Scientist: The target is an SH2 domain-containing protein from Asteroidea, possibly a single domain of it.

Target sequence: MAKEIPAWYFGKVTKDVAHERLAGTMSGTFLVRDNETSRGSYVISMNDNGMVVDYDIRKTGRTLKIRDRDFADLDALIGYYQKYPLDTITLDTPCSKEGMPSPPISPSWHK

Starting nanobody: QVQLQESGGGLVQAGGSLRVSCAASGRTLSIRTSAWFRQAPGKEREFLAAMNYRGRTNYGDSVRGRFTISRDYAKNSVDLQLDGLRPEDTAVYYCAAVVDTSYYSSDSTKRYWGQGTQVTVSS

Computed backbone of the complex, before any changes:
């Protein structure tokens, strides 16, 4: 069964593009993008009360690590932080993909 | 690294004005966004204002029209002008900054907080 690409997964999107899209959004608006220098790693970009902040998700063996917590995959990681604060607040609303120039996203977490 | 130091807090009468300043040191050219928050006892930290490196500003709803964020390029500081102060504005005012990292993963940022400055508004 083909898995739909999550609304929050933006794939290969640069830091500058992510921050520009998140500027002026509501607090808790977020996206997940590929880490450009580390295959299988990701970055959460989030509007935290008017500040756009980043959190690195590093691949460690077969798991993903963010801050000091390990997760089996990206879906588990994001699902957890939609319930519990990541640093200061939860991940509330996926950032809109409207106006993205092309479908830059492949579901790299399926590999 | 970046260190942030707030100043300008103090005691002021209701209706008065105060200017709080956030001086940054260290890798200040890597700051993408500076912001002001406040936290009163027993309350959640509240967003007040932010300014990014391109000059774009955002304000919290509760303070729009009364507080003004600005940059002092000569002092390399980000200031918050607090006008029309009320007793409910009494809080610790915190500066924050989002800074590009210097690691190979320059595709990311890190957030720093100041230690805060107390603003007390008397009736």
């Amino acid at each position: 069964m083909a898995k739909e690409i999550p609304a929050w997964y933006f794939g290969k999107v640069t830091k500058d593009v992510a921050h520009e899209r998140l500027a002026g959004t509501m607090s808790g608006t977020f996206l997940v993008r590929d880490n450009e220098t580390s295959r299988g790693s990701y970055v959460i970009s989030m509007n935290d009360n008017g500040m756009v902040v980043d959190y690195d998700i590093r691949k460690t063996g077969r798991t993903l690590k963010i801050r000091d917590r390990d997760f089996a995959d990206l879906d588990a990681l994001i699902g957890y932080y939609q319930k519990y604060p990541l640093d200061t607040i939860t991940l509330d609303t996926p950032c809109s993909k409207e106006g993205m120039p092309s479908p830059p996203i492949s579901p790299s977490w399926h590999k | 690294q970046v260190q942030l130091q707030e100043s300008g807090g103090g005691l002021v009468q209701a209706g008065g004005s105060l200017r709080v300043s956030c001086a940054a040191s260290g890798r200040t050219l890597s700051i993408r966004t500076s912001a002001w928050f406040r936290q009163a006892p027993g309350k959640e930290r509240e967003f007040l204002a932010a300014m990014n490196y391109r000059g774009r500003t955002n304000y919290g709803d509760s303070v729009r029209g009364r507080f003004t964020i600005s940059r002092d390029y000569a002092k390399n500081s980000v200031d918050l002008q607090l006008d029309g102060l009320r007793p409910e504005d009494t809080a610790v005012y915190y500066c924050a900054a989002v800074v590009d990292t210097s690691y190979y993963s320059s595709d990311s940022t890190k957030r720093y907080w100041g230690q805060g400055t107390q603003v007390t508004v008397s009736s």

Colleague: All the structures and binding effects here are computed rather than measured.

Scientist: Numbering the nanobody sequentially, take R54→N/Y103→D. R54 in CDR2 grazes target E20, and Y103 in CDR3 has no stable contact. Would this mutant be predicted to hold the target more firmly?

Colleague: Yes, more firmly, so it becomes the running best. Neither new residue makes a lasting contact, and binder T109 loses a backbone hydrogen bond to target D54. The contacts don't explain the gain, and neither replacement can be credited alone.

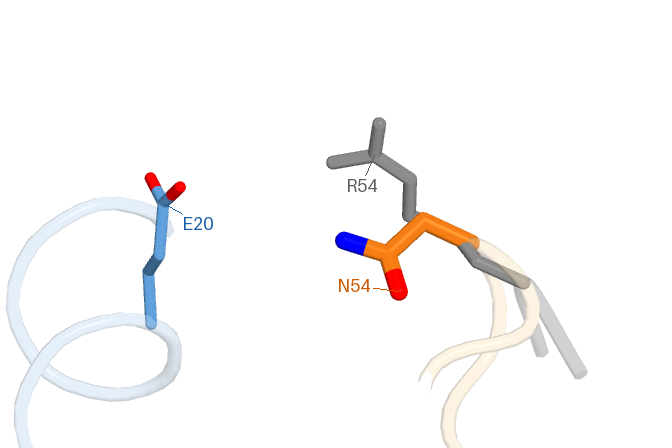
R54→N near target E20, with the old side chain gray, the new one orange and target residues blue. Throughout, dashed lines are the polar contacts of just the one model drawn; the description keeps to bonds found in a majority of the models.

Scientist: T109 in CDR3 rests against target D54, in a strand, and hydrogen-bonds to its backbone and side chain. In the model, does T109→S tighten or loosen the complex?

Colleague: It loosens it. Serine keeps the same contacts, so they offer no explanation. Perhaps threonine's methyl helps hold a strand-like shape.

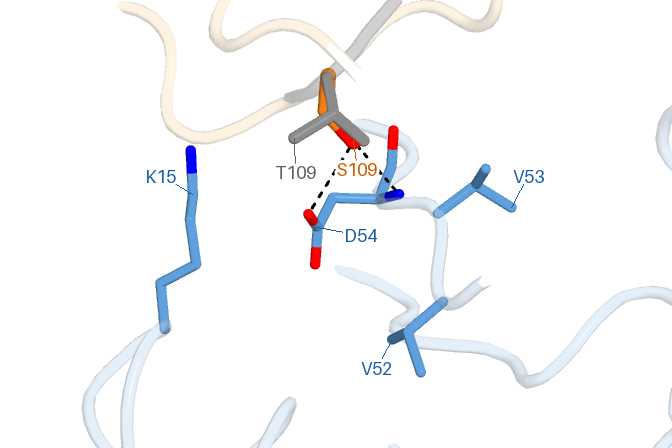
T109→S beside target K15, V52, V53 and D54.

Scientist: D107 in CDR3 forms salt bridges with target K15 and R33, touches V43, lies near E36 and bonds through its backbone to D56. Is D107→L expected to bind less well than the running best?

Colleague: Yes, it is predicted to bind more weakly. Leucine only leans on target N35. The positive K15 and R33 probably miss their negative partner.

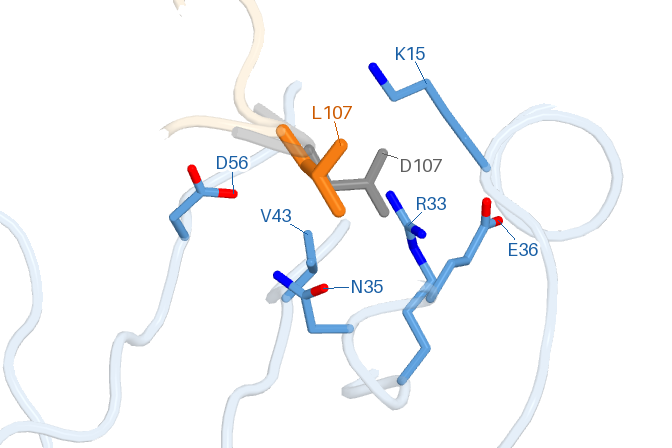
D107→L among target K15, R33, N35 and V43.

Scientist: Y104 in CDR3 just brushes target T37. With Y104→R, would the predicted hold be firmer?

Colleague: Yes, and the replacement is carried forward. Arginine also only brushes T37, but binder S105 gains a backbone hydrogen bond to target R58. The benefit may come indirectly, through how the loop sits.

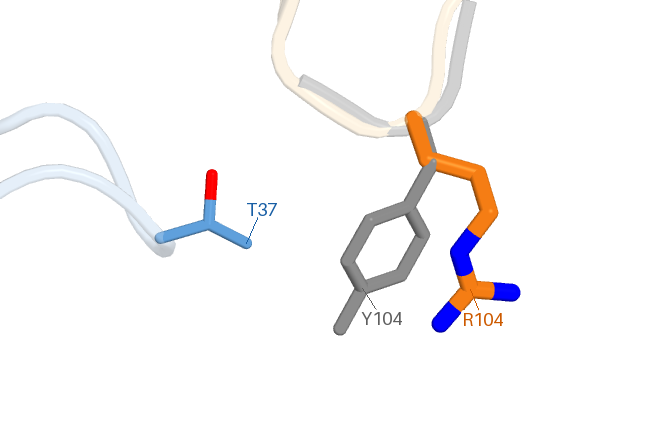
Y104→R near target T37.

Scientist: R32 in CDR1 forms a salt bridge with target D16, in a helix, and lies against K15 despite their like charges. What does R32→Y do to the modelled complex?

Colleague: It loosens it greatly. Tyrosine finds no lasting contact, and binder D107 and S108 lose backbone hydrogen bonds to the target. The bridge to D16 may help seat CDR3 too.

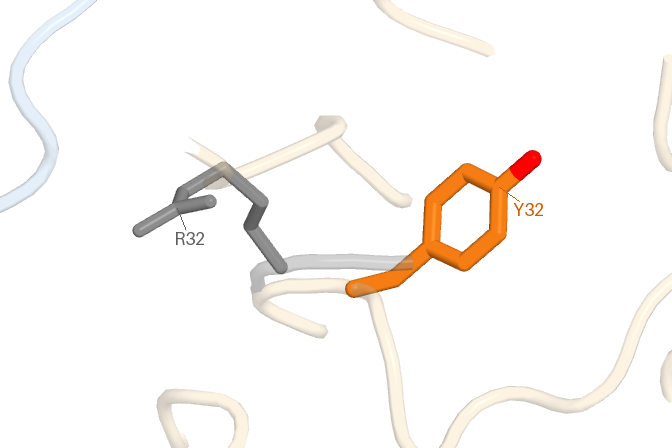
R32→Y, with the old binder laid onto the new pose and no target residue close enough to draw.

Scientist: D107→R reverses the charge paired with target K15 and R33. Is this mutant predicted to bind less well than the running best?

Colleague: Yes, its predicted binding is far weaker. Arginine bridges to target D56 and touches N35 and V43, but the original bridges vanish, as do hydrogen bonds from binder S105, S106 and S108. A positive group probably sits badly beside K15 and R33.

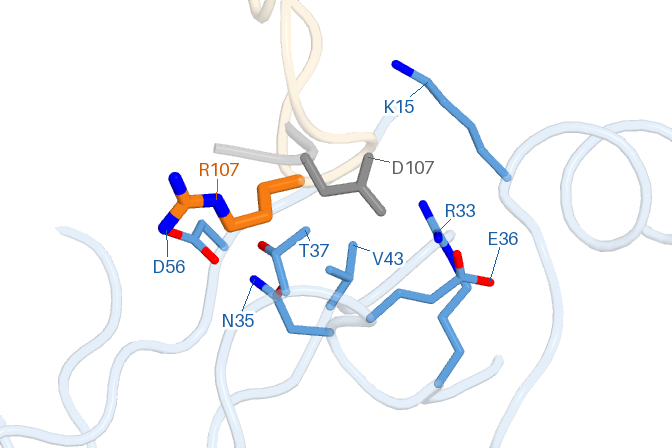
D107→R among target K15, R33, N35, V43 and D56.

Scientist: R111 in CDR3 forms salt bridges with target D48 and D87, lies against M51 and V53, and hydrogen-bonds to Y55. Would R111→Q be predicted to grip more firmly?

Colleague: No, far less firmly, and the model cannot place the binder with confidence. Glutamine is shorter and neutral, so it presumably cannot satisfy those aspartates.

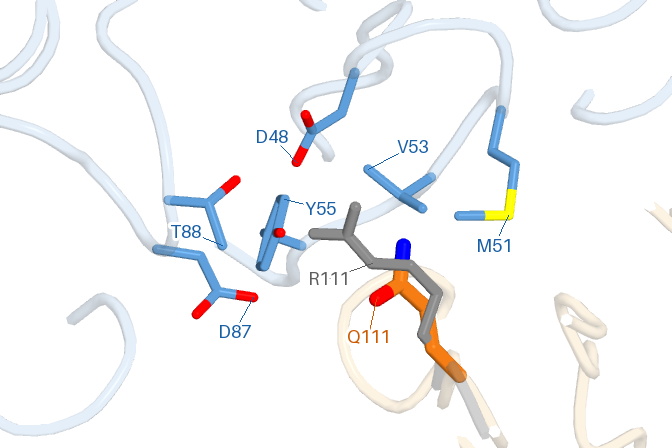
R111→Q, laid onto the earlier pose, near target D48, M51, V53, Y55 and D87.

Scientist: S108 in CDR3 hydrogen-bonds through its backbone to target D56. Does S108→Y tighten or loosen the computed complex?

Colleague: It loosens it sharply. Tyrosine settles against target D54, the bond to D56 goes, and the pose shifts. Some contacts appear elsewhere, but binder Y53 loses its hydrogen bond to target D16. The ring may need more room than there is.

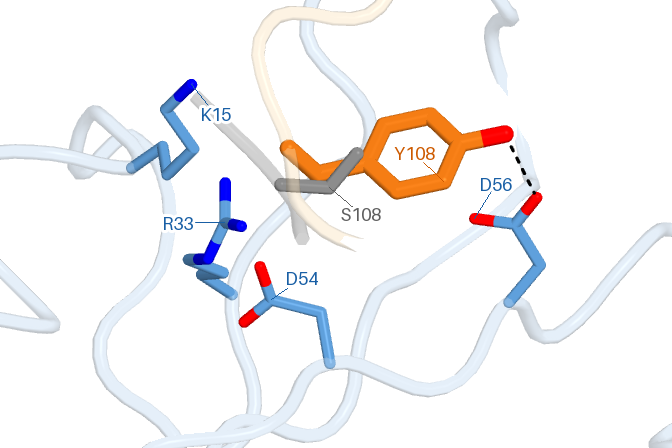
S108→Y near target K15, R33, D54 and D56, with the old binder laid onto the new pose.

Scientist: S108→V puts a smaller hydrophobic group at that same D56 contact. Is it expected to bind less well than the running best?

Colleague: Yes, the predicted binding is much weaker. Valine touches target V43 and D54, but the bond to D56 and binder Y53's bond to D16 are again lost. Even modest bulk seems to disturb the fit.

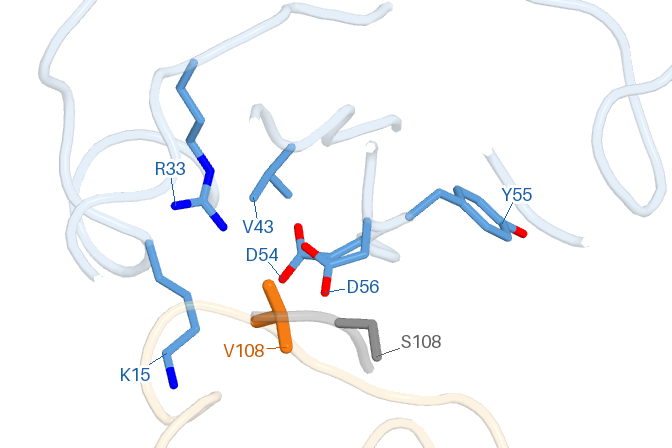
S108→V among target V43, D54, Y55 and D56.

Scientist: Would R32→V, replacing the arginine that meets target K15 and D16, give a firmer predicted hold?

Colleague: No, a far weaker one. Valine makes no stable contact, and binder Y53, S106 and D107 lose hydrogen bonds to the target. As with tyrosine, the likely cause is the missing positive charge reaching D16.

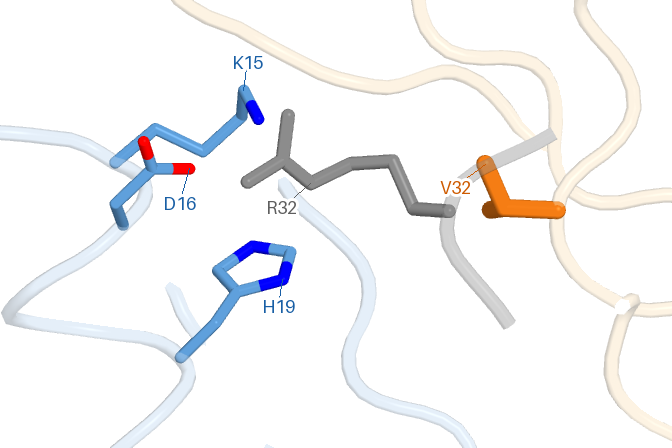
R32→V near target K15, D16 and H19.

Scientist: R111→G removes the side chain linking target D48 and D87. Is the modelled complex tighter or looser?

Colleague: Much looser, with no reliable placement of the binder. Glycine offers neither charge for the aspartates nor a stem to cover target M51 and V53, which probably costs the binder an anchor.

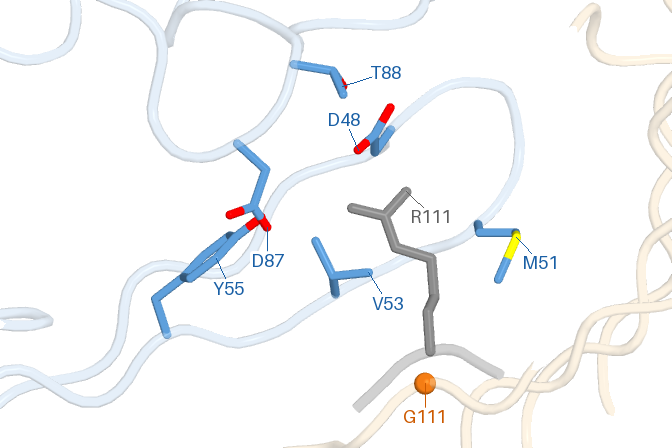
R111→G near target D48, M51, V53, Y55 and D87.

Scientist: What about S108→W, where serine's backbone bonds to target D56? Is poorer binding predicted?

Colleague: Yes, far poorer. Tryptophan lies against target V43 and D56, but the backbone bond disappears, along with hydrogen bonds from binder Y53, S105 and S106. As with tyrosine and valine, added packing apparently cannot repay the disruption.

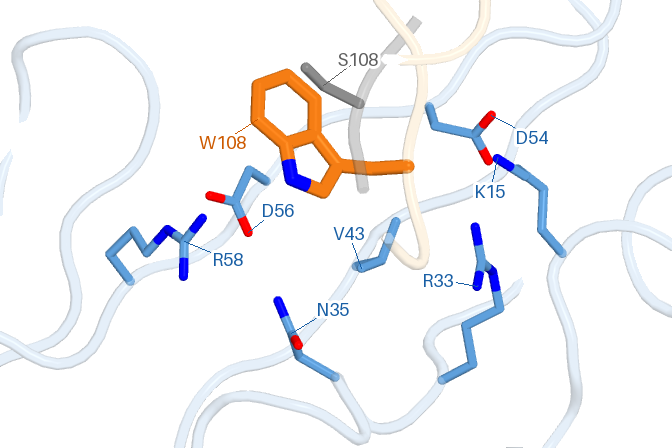
S108→W among target R33, V43, D54, D56 and R58.

Scientist: R111→A leaves a methyl where arginine spans target D48, M51, V53 and D87. Would the predicted grip be firmer?

Colleague: No, far weaker. Alanine only skims M51, and CDR3 contacts rearrange, with binder S102 bonding to target K15 while D107 loses its backbone bond there. All the replacements at 111 sacrifice both charge and reach, so either could matter.

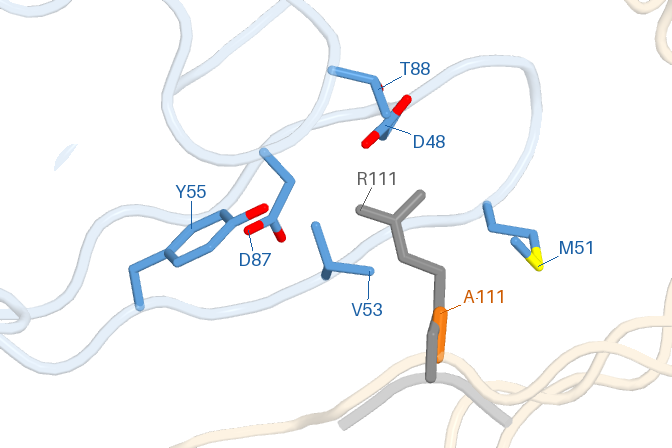
R111→A near target D48, M51, V53, Y55 and D87.

Scientist: D107→N keeps the shape of the aspartate bridging target K15 and R33 but drops its charge. Does the modelled complex tighten or loosen?

Colleague: It loosens greatly. Asparagine hydrogen-bonds to target R33, N35, E36 and T37, but the salt bridges are gone. Together with leucine and arginine, this suggests that the negative charge is what counts.

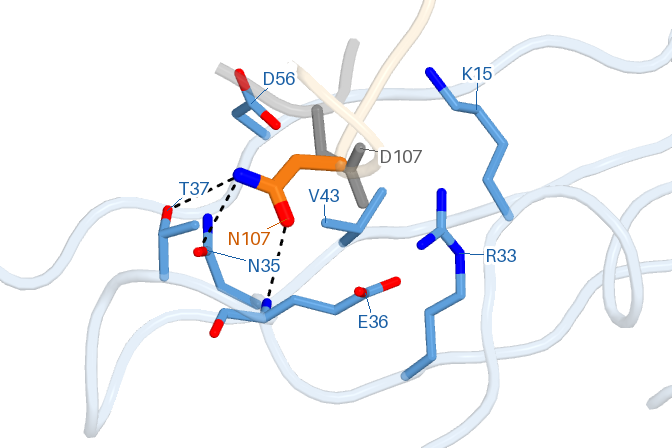
D107→N among target K15, R33, N35, E36 and T37.

Scientist: In CDR3, D100 forms a salt bridge with target K15, and S108 has its backbone bond to D56. Is D100→P/S108→T expected to bind less well than the running best?

Colleague: Yes, far less well, and the pose is uncertain. Proline removes a charge and constrains the backbone, while threonine branches like valine. Either or both could be responsible.

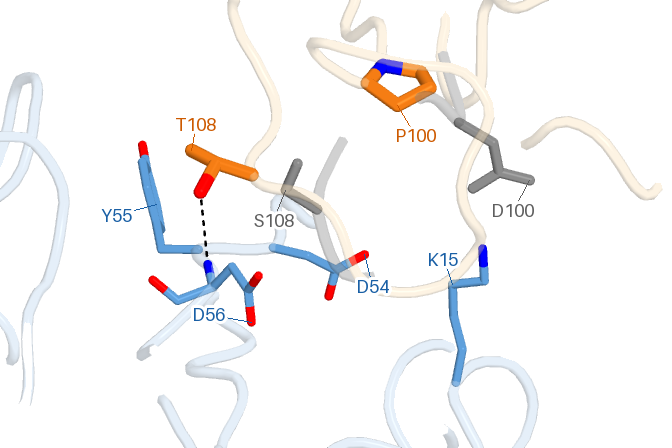
D100→P/S108→T near target K15, D54, Y55 and D56.

Scientist: T101 in CDR3 has no lasting contact with the target. Would T101→S be predicted to hold it more firmly?

Colleague: Yes, more firmly, and the replacement is kept. Serine makes no stable contact either, so the contacts leave this gain unexplained.

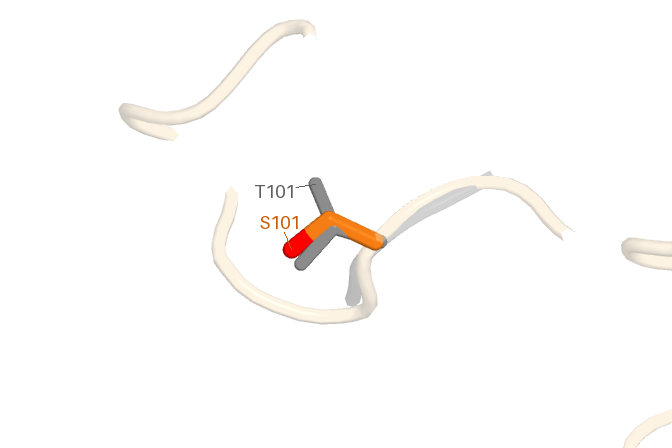
T101→S, with no target residue close enough to draw.

Scientist: Which design is best overall?

Colleague: That last mutant, carrying R54→N/T101→S/Y103→D/Y104→R. It is predicted to bind far better than the starting nanobody, with a confidently modelled interface.

Final sequence: QVQLQESGGGLVQAGGSLRVSCAASGRTLSIRTSAWFRQAPGKEREFLAAMNYNGRTNYGDSVRGRFTISRDYAKNSVDLQLDGLRPEDTAVYYCAAVVDSSDRSSDSTKRYWGQGTQVTVSS

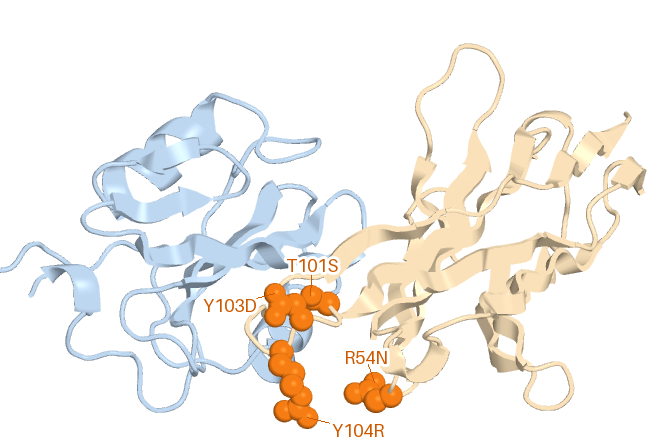
The final complex, with the target pale blue, the binder pale orange and side chains that differ from the start as orange spheres.

Scientist: So what does this target want from a binder?

Colleague: The predictions favor matched charges: arginine at binder 32 for target D16, aspartate at 107 for K15 and R33, and arginine at 111 for D48 and D87, its stem lying over M51 and V53. Along the target's strand, they favor a small serine at 108, whose backbone bonds to D56, and threonine over serine at 109, against D54.

In the final model, binder A35, F37, A96, V98 and W113 also surround target M51, while N54 and R56 meet E20 and D100 pairs with K15, though none of these is tested alone.

The predicted gains come from positions with little direct contact at the time of replacement, so the periphery looks like the place to explore. The predictions argue against removing or reversing the charges at 32, 107 and 111, and against adding bulk at 108, even where the new side chain finds contacts of its own.